Scientist: The target is a VOC family protein from a Thermoleophilaceae bacterium.

Target sequence: MQIKQLDHVGVLVDDIEEARAFCEETLGLGLDREATPPELGVHALFFRCGDVTIEVFEIIDPDSTIRPLEAGQRARIDHIALAVEDLGTLVEALAGRGVRPQPTGVGASATAEPLSLAGNLNLWTDAETSDGVVYQLVEKGTG

Starting minibinder: VNYFKLLEAMAGRLARAIKDGDRDLIARYARAVRIIERLLRRRGIPESRALRKMRRLLREYARR

Backbone model:
């Protein structure tokens, strides 16, 4: 089975310090890790929730392909991340069913091909082709 | 993350946005500068030349 686990849910926020305080103080979640991948132009905090994390992130590079929040919007659930066994094979299978990747990245470096982040391969679906939801498909590196 | 390489690339793009009068893009860069300043301070990373240039460009634009 290609889909192995829900990996995380990504939430784009307008104030990451307030979102951090809410996650830690109101929800009682612990910070699992922090990342600032330049390939995406974001700064992200991952909070542990059982076997899953909640990613809270903000856009730091205006050339990022990630759609900014609308005016007045405090937060958006941006994507659902799924851990997969073989990304290349899954992407081909999904293409056969009409699911397409969306170009993801920063400016001219944006790509619809799998993107390497910290040793993992990643691809984001085009929500218009994946039933209205952006899915991040993550193949974990071997280590 | 290499913040210095990121800021160098952004400084050139901001200068171009200012030359073009792209107000929405300039505002997005102003927000980005504030976010990166916070991140650098939290991590004790020294302010770069590129960041100082971007702040100067934004200040000069605001006086126009």
């Amino acid at each position: 089975m290609q889909i192995k686990q829900l990996d995380h849910v990504g939430v784009l926020v307008d104030d990451i310090e307030e979102a951090r305080a809410f996650c830690e103080e109101t929800l009682g979640l612990g910070l699992d890790r922090e990342a600032t991948p330049p390939e995406l132009g974001v700064h992200a905090l991952f909070f542990r929730c059982g076997d899953v994390t909640i990613e809270v992130f903000e856009i730091i590079d205006p050339d990022s392909t990630i759609r900014p929040l609308e005016a007045g919007q405090r937060a958006r659930i941006d994507h659902i991340a799924l851990a997969v066994e073989d990304l290349g094979t899954l992407v081909e299978a999904l293409a056969g069913r009409g699911v397409r990747p969306q170009p993801t990245g920063v400016g001219a470096s944006a790509t619809a091909e799998p993107l390497s982040l910290a040793g993992n391969l990643n691809l984001w679906t085009d929500a218009e082709t994946s039933d209205g939801v952006v899915y991040q498909l993550v193949e974990k590196g071997t280590g | 993350v290499n913040y210095f390489k990121l800021l160098e690339a952004m400084a050139g793009r901001l200068a171009r946005a200012i030359k073009d009068g792209d107000r929405d893009l300039i505002a997005r860069y102003a927000r980005a500068v504030r976010i990166i300043e916070r991140l650098l301070r939290r991590r004790g990373i020294p302010e770069s030349r590129a960041l100082r240039k971007m702040r100067r460009l934004l200040r000069e634009y605001a006086r126009r």

Colleague: All the structures and changes in binding here are computed predictions, not measurements.

Scientist: The binder's R38, in helix 2, lies against the target's E17 and forms salt bridges with E17 and E58. What does R38N do?

Colleague: It is predicted to weaken binding, and the complex has no reliable pose. Asparagine is short and neutral, so it probably cannot bridge the two glutamates. We keep the starting design.

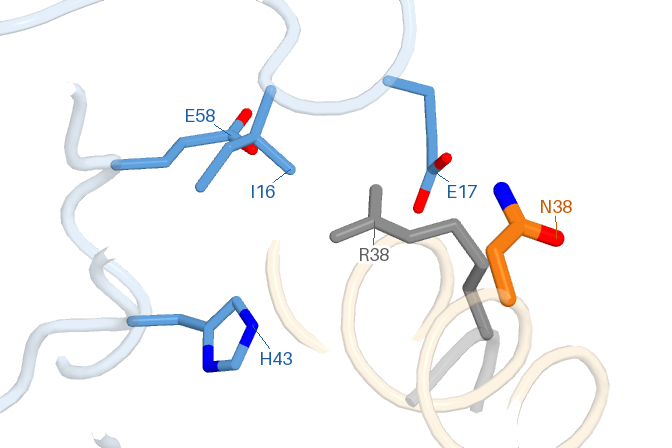
R38N near the target's I16, E17, H43 and E58, with the old side chain gray, the new one orange and target residues blue. Only one of the repeated predictions is pictured each time, with dashes for its possible hydrogen bonds; the text goes by what most predictions agree on, which may be fewer bonds.

Scientist: In the same helix, A32 rests on the target's loop residue P62. How about A32I?

Colleague: Predicted binding is reduced, and the binder's placement becomes uncertain. A branched side chain may be too bulky where the helix approaches the proline. The alanine stays.

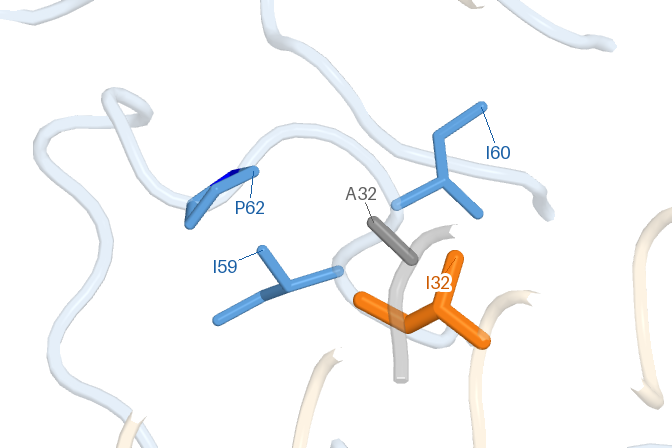
A32I beside the target's I59, I60 and P62.

Scientist: The binder's R31, also in helix 2, hydrogen-bonds to the backbone of the target's D14. What happens with R31V?

Colleague: That mutant is expected to be a weaker binder, without a dependable pose, so it is dropped. Valine's side chain cannot donate a hydrogen bond and is less suited to a helix, and either could matter.

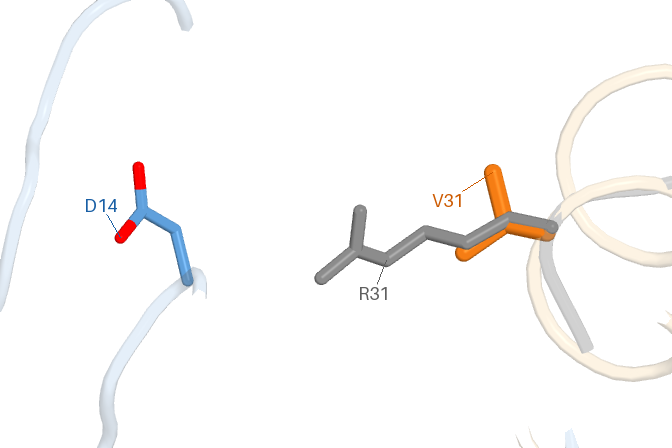
R31V laid onto the earlier design's pose, with the target's D14.

Scientist: In the binder's helix 1, Y3 sits against the target's T36. And Y3H?

Colleague: A predicted loss, with no trustworthy docking to inspect. Histidine's smaller, more polar ring may cover the threonine less well. We keep tyrosine.

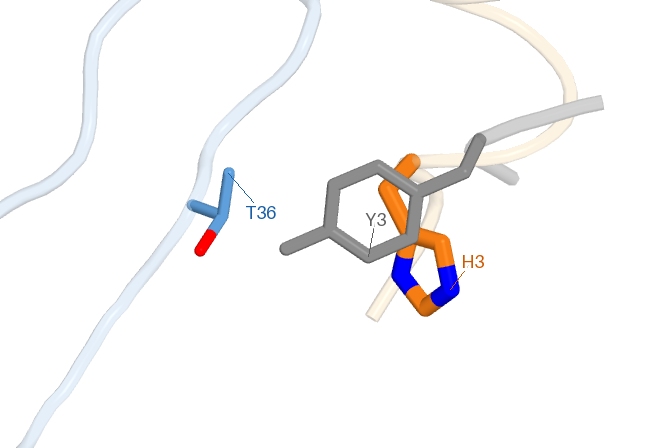
Y3H next to the target's T36.

Scientist: Further along helix 1, R13 forms salt bridges with the target's D61 and D63 and also leans on D63. What about R13Q?

Colleague: Predicted binding is reduced and the pose is uncertain, so arginine stays. Glutamine can hydrogen-bond, but it lacks the positive charge that this acidic loop probably favors.

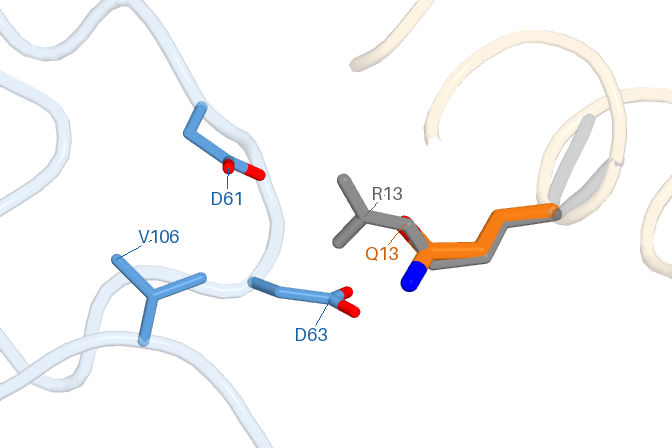
R13Q laid onto the earlier design's pose, with the target's D61, D63 and V106.

Scientist: Back at the binder's R38, which pairs with the target's E17 and E58, how does R38W fare?

Colleague: It is predicted to weaken binding, with no clear pose, and is set aside. Both a small and a large neutral replacement fall short, which suggests that charge matters here in the starting design.

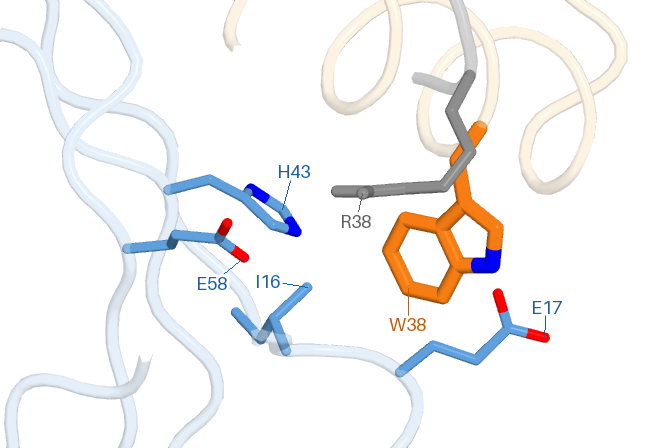
R38W among the target's I16, E17, H43 and E58.

Scientist: The binder's Y29, in helix 2, lies against the target's P62. What comes of Y29S?

Colleague: We expect a weaker binder, and its position on the target is unresolved. Aromatic rings pack well against proline, and serine probably offers too little surface. The starting design is still the current lead.

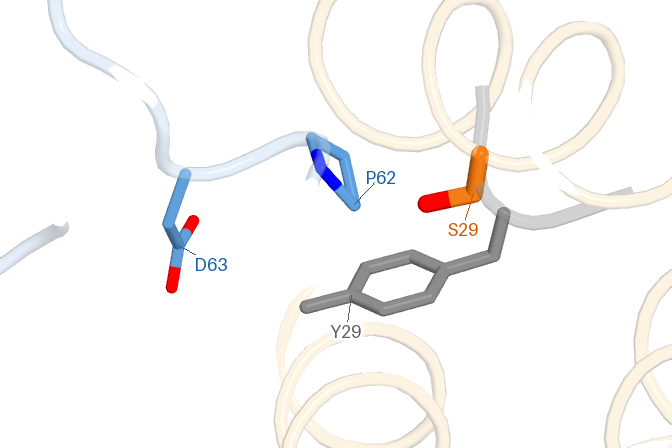
Y29S near the target's P62 and D63.

Scientist: The binder's I35, in helix 2, touches the target's E58, on a strand, and I60. What does I35K do?

Colleague: It is predicted to strengthen binding greatly and becomes the current lead. K35 forms a salt bridge with E58, and the pose shifts. The binder's V1 now meets the target's E34, the backbone of its N2 hydrogen-bonds to T36, and its Y3 hydrogen-bonds to H43. Meanwhile its L6 leaves the target's D61, and its R13 leaves D63. Giving E58 a charged partner in place of a hydrocarbon likely helps, though the other rearrangements may contribute.

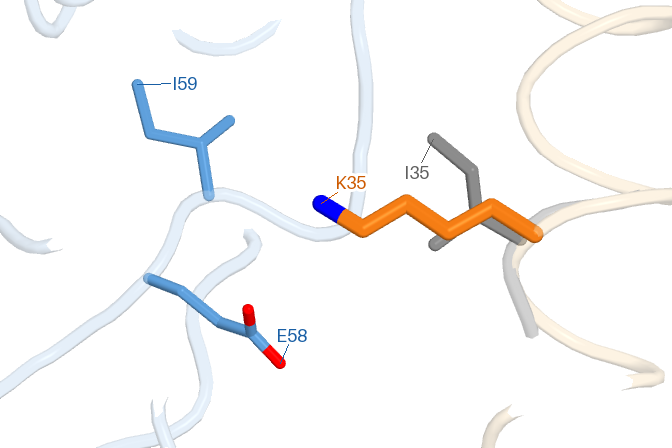
I35K with the target's E58 and I59, the old binder laid onto the new pose.

Scientist: Next door, the binder's I36 contacts the target's I60. What if we add I36V?

Colleague: Predicted binding is improved, and this mutant takes over as the current lead. Valine only grazes I60, but the binder's K35 gains a hydrogen bond to the backbone of the target's I59, and its L39 settles against the target's E17. Removing one carbon may let helix 2 seat better.

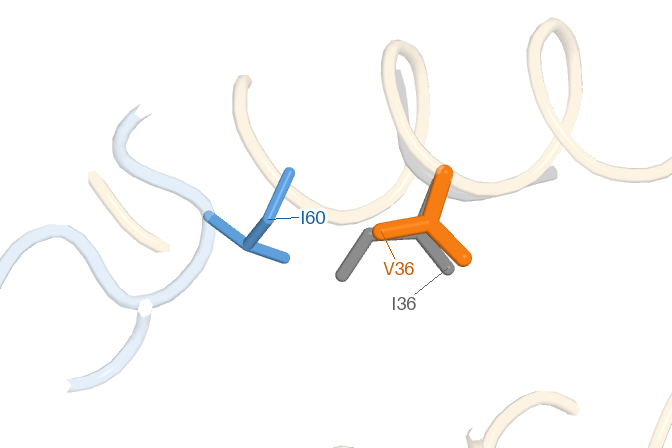
I36V beside the target's I60.

Scientist: In the current lead, the binder's A32 still rests on the target's P62. What does A32I do in this setting?

Colleague: It gives a large predicted loss and no credible pose, so it is discarded. Isoleucine fares poorly both before and after the shift, consistent with tight space beside the proline.

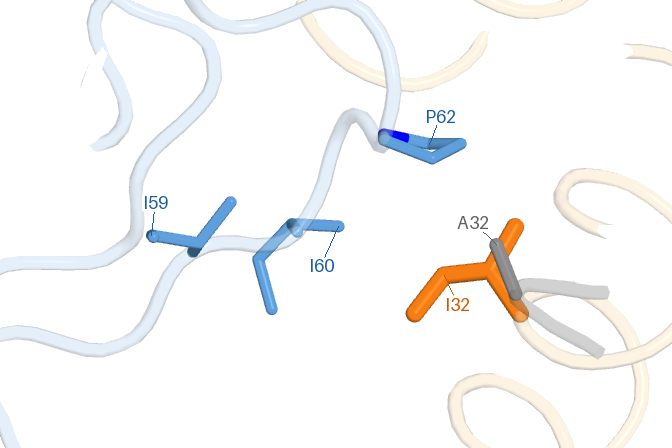
A32I in the current lead, with the target's I59, I60 and P62.

Scientist: The binder's R42, in helix 2, now makes a salt bridge with the target's D15 and lies against E17. And R42K?

Colleague: Predicted binding is essentially unchanged, so the current lead stands. Lysine loses the bridge and just brushes E17. Perhaps a positive charge near these acids is enough, or the position contributes little.

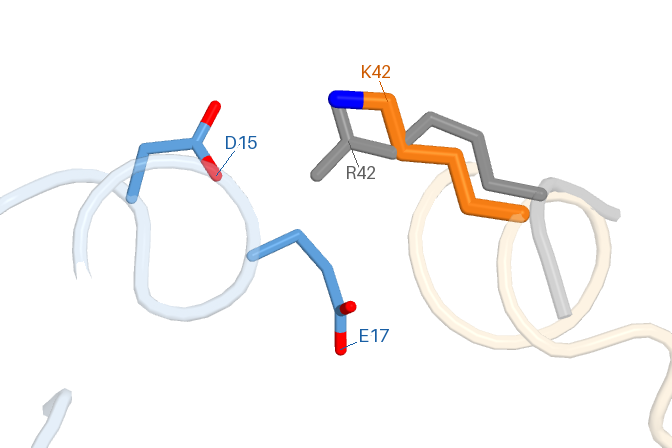
R42K near the target's D15 and E17.

Scientist: The binder's Y3 now lies against the target's T36 and H43 and hydrogen-bonds to H43. How does Y3I turn out?

Colleague: It is expected to be a much weaker binder, and we leave it behind. Isoleucine keeps the T36 contact but loses H43, although the binder's R43 picks up a hydrogen bond to that histidine. A short, branched side chain probably cannot span both target residues.

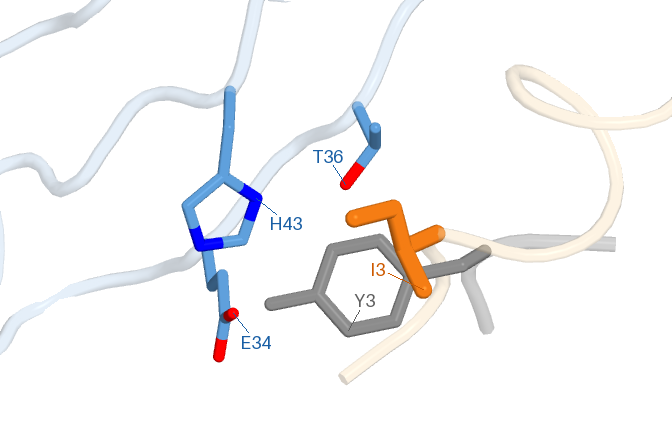
Y3I with the target's E34, T36 and H43.

Scientist: The binder's L25, in helix 2, sits against the target's D63. What about L25N?

Colleague: Predicted binding is sharply reduced, so leucine stays. Asparagine hardly reaches D63. That aspartate gains salt bridges with the binder's R13 and R28 and a hydrogen bond with its Y29, while the binder's Y29 and L39 lose packing against the target's D61 and E17, respectively. The contacts don't readily explain so large a drop. Asparagine may also destabilize the helix.

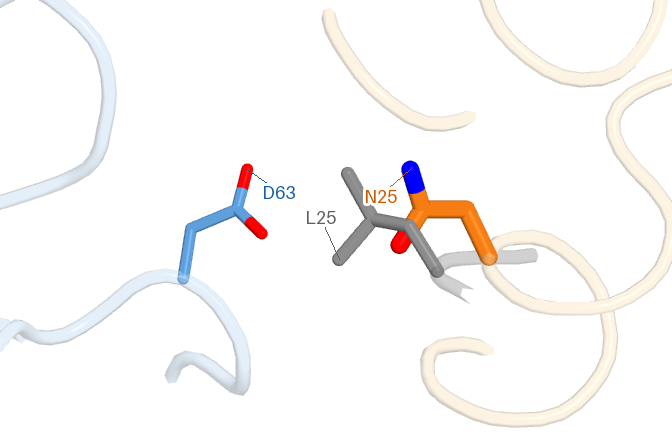
L25N beside the target's D63.

Scientist: Return to the binder's Y3, with its packing against the target's T36 and H43 and its hydrogen bond to H43. What does Y3F do?

Colleague: That is a predicted gain, and it becomes the current lead. Phenylalanine keeps both packing contacts without the hydrogen bond. Taken with the histidine and isoleucine mutants, this suggests the site favors a large, nonpolar aromatic ring. The hydroxyl may cost more to strip of water than its bond repays.

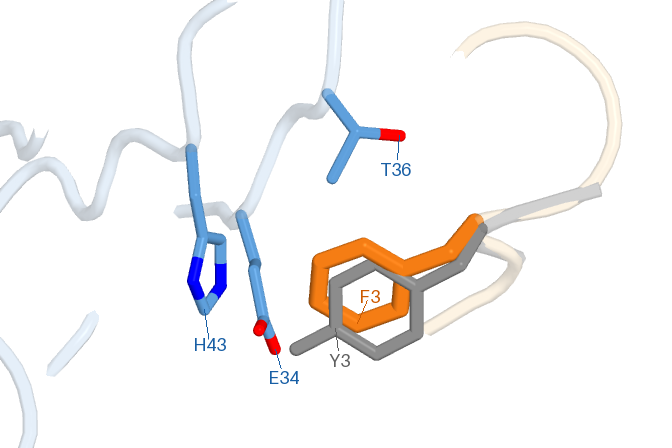
Y3F with the target's E34, T36 and H43.

Scientist: The binder's R13 now forms a salt bridge with the target's D61 and touches V106. What happens with R13Y?

Colleague: It is predicted to weaken binding severely, leaving no convincing pose. Like glutamine, tyrosine cannot supply the positive charge that D61 seems to need. We keep arginine.

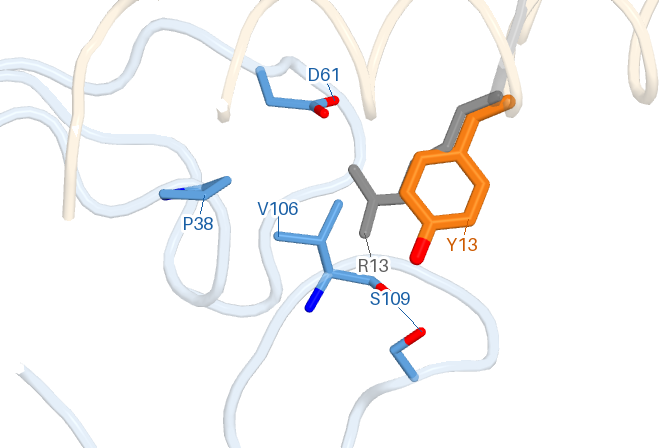
R13Y laid onto the earlier design's pose, with the target's P38, D61, V106 and S109.

Scientist: The binder's C-terminal R64 has no lasting contact with the target. And R64Q?

Colleague: Predicted binding is about the same, and the mutation is not kept. Glutamine makes no persistent contact either, so this position probably matters little to the interface.

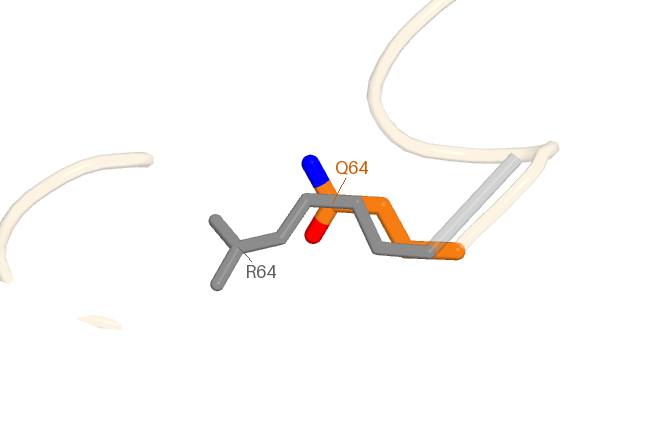
R64Q, with no target residue close enough to be drawn.

Scientist: Which design is best overall?

Colleague: The one carrying Y3F+I35K+I36V. It is expected to be a much stronger binder than the starting design, and its interface is modelled with confidence.

Final minibinder: VNFFKLLEAMAGRLARAIKDGDRDLIARYARAVRKVERLLRRRGIPESRALRKMRRLLREYARR

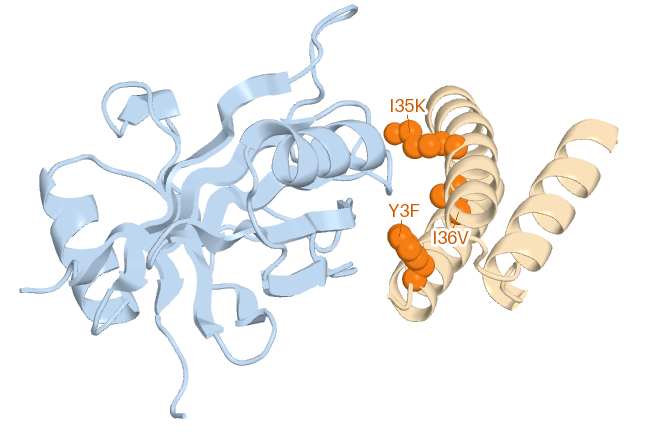
The final complex, with the target pale blue, the binder pale orange and the side chains that differ from the start as orange spheres.

Scientist: So what does this target want from a binder?

Colleague: The predictions favor positive charges placed against its acidic surface, above all the binder's K35 at the target's E58 and its R13 at D61. Binder position 42 accepts arginine or lysine. R31 and R38 seem to matter in the starting pose, but neither is among the final contacts.

They also favor closely fitted packing. Phenylalanine at binder position 3 spans the target's T36 and H43, and valine is preferred to isoleucine at 36, beside the target's I60. Along the target's loop from D61 to D63, the binder does best keeping leucine at 25, tyrosine at 29 and a small alanine at 32.

The predictions argue against neutral residues at 13, added bulk at 32, short polar residues at 25 or 29, and a smaller ring or a branched chain at 3. Extra polar contacts alone are no assurance of a predicted gain.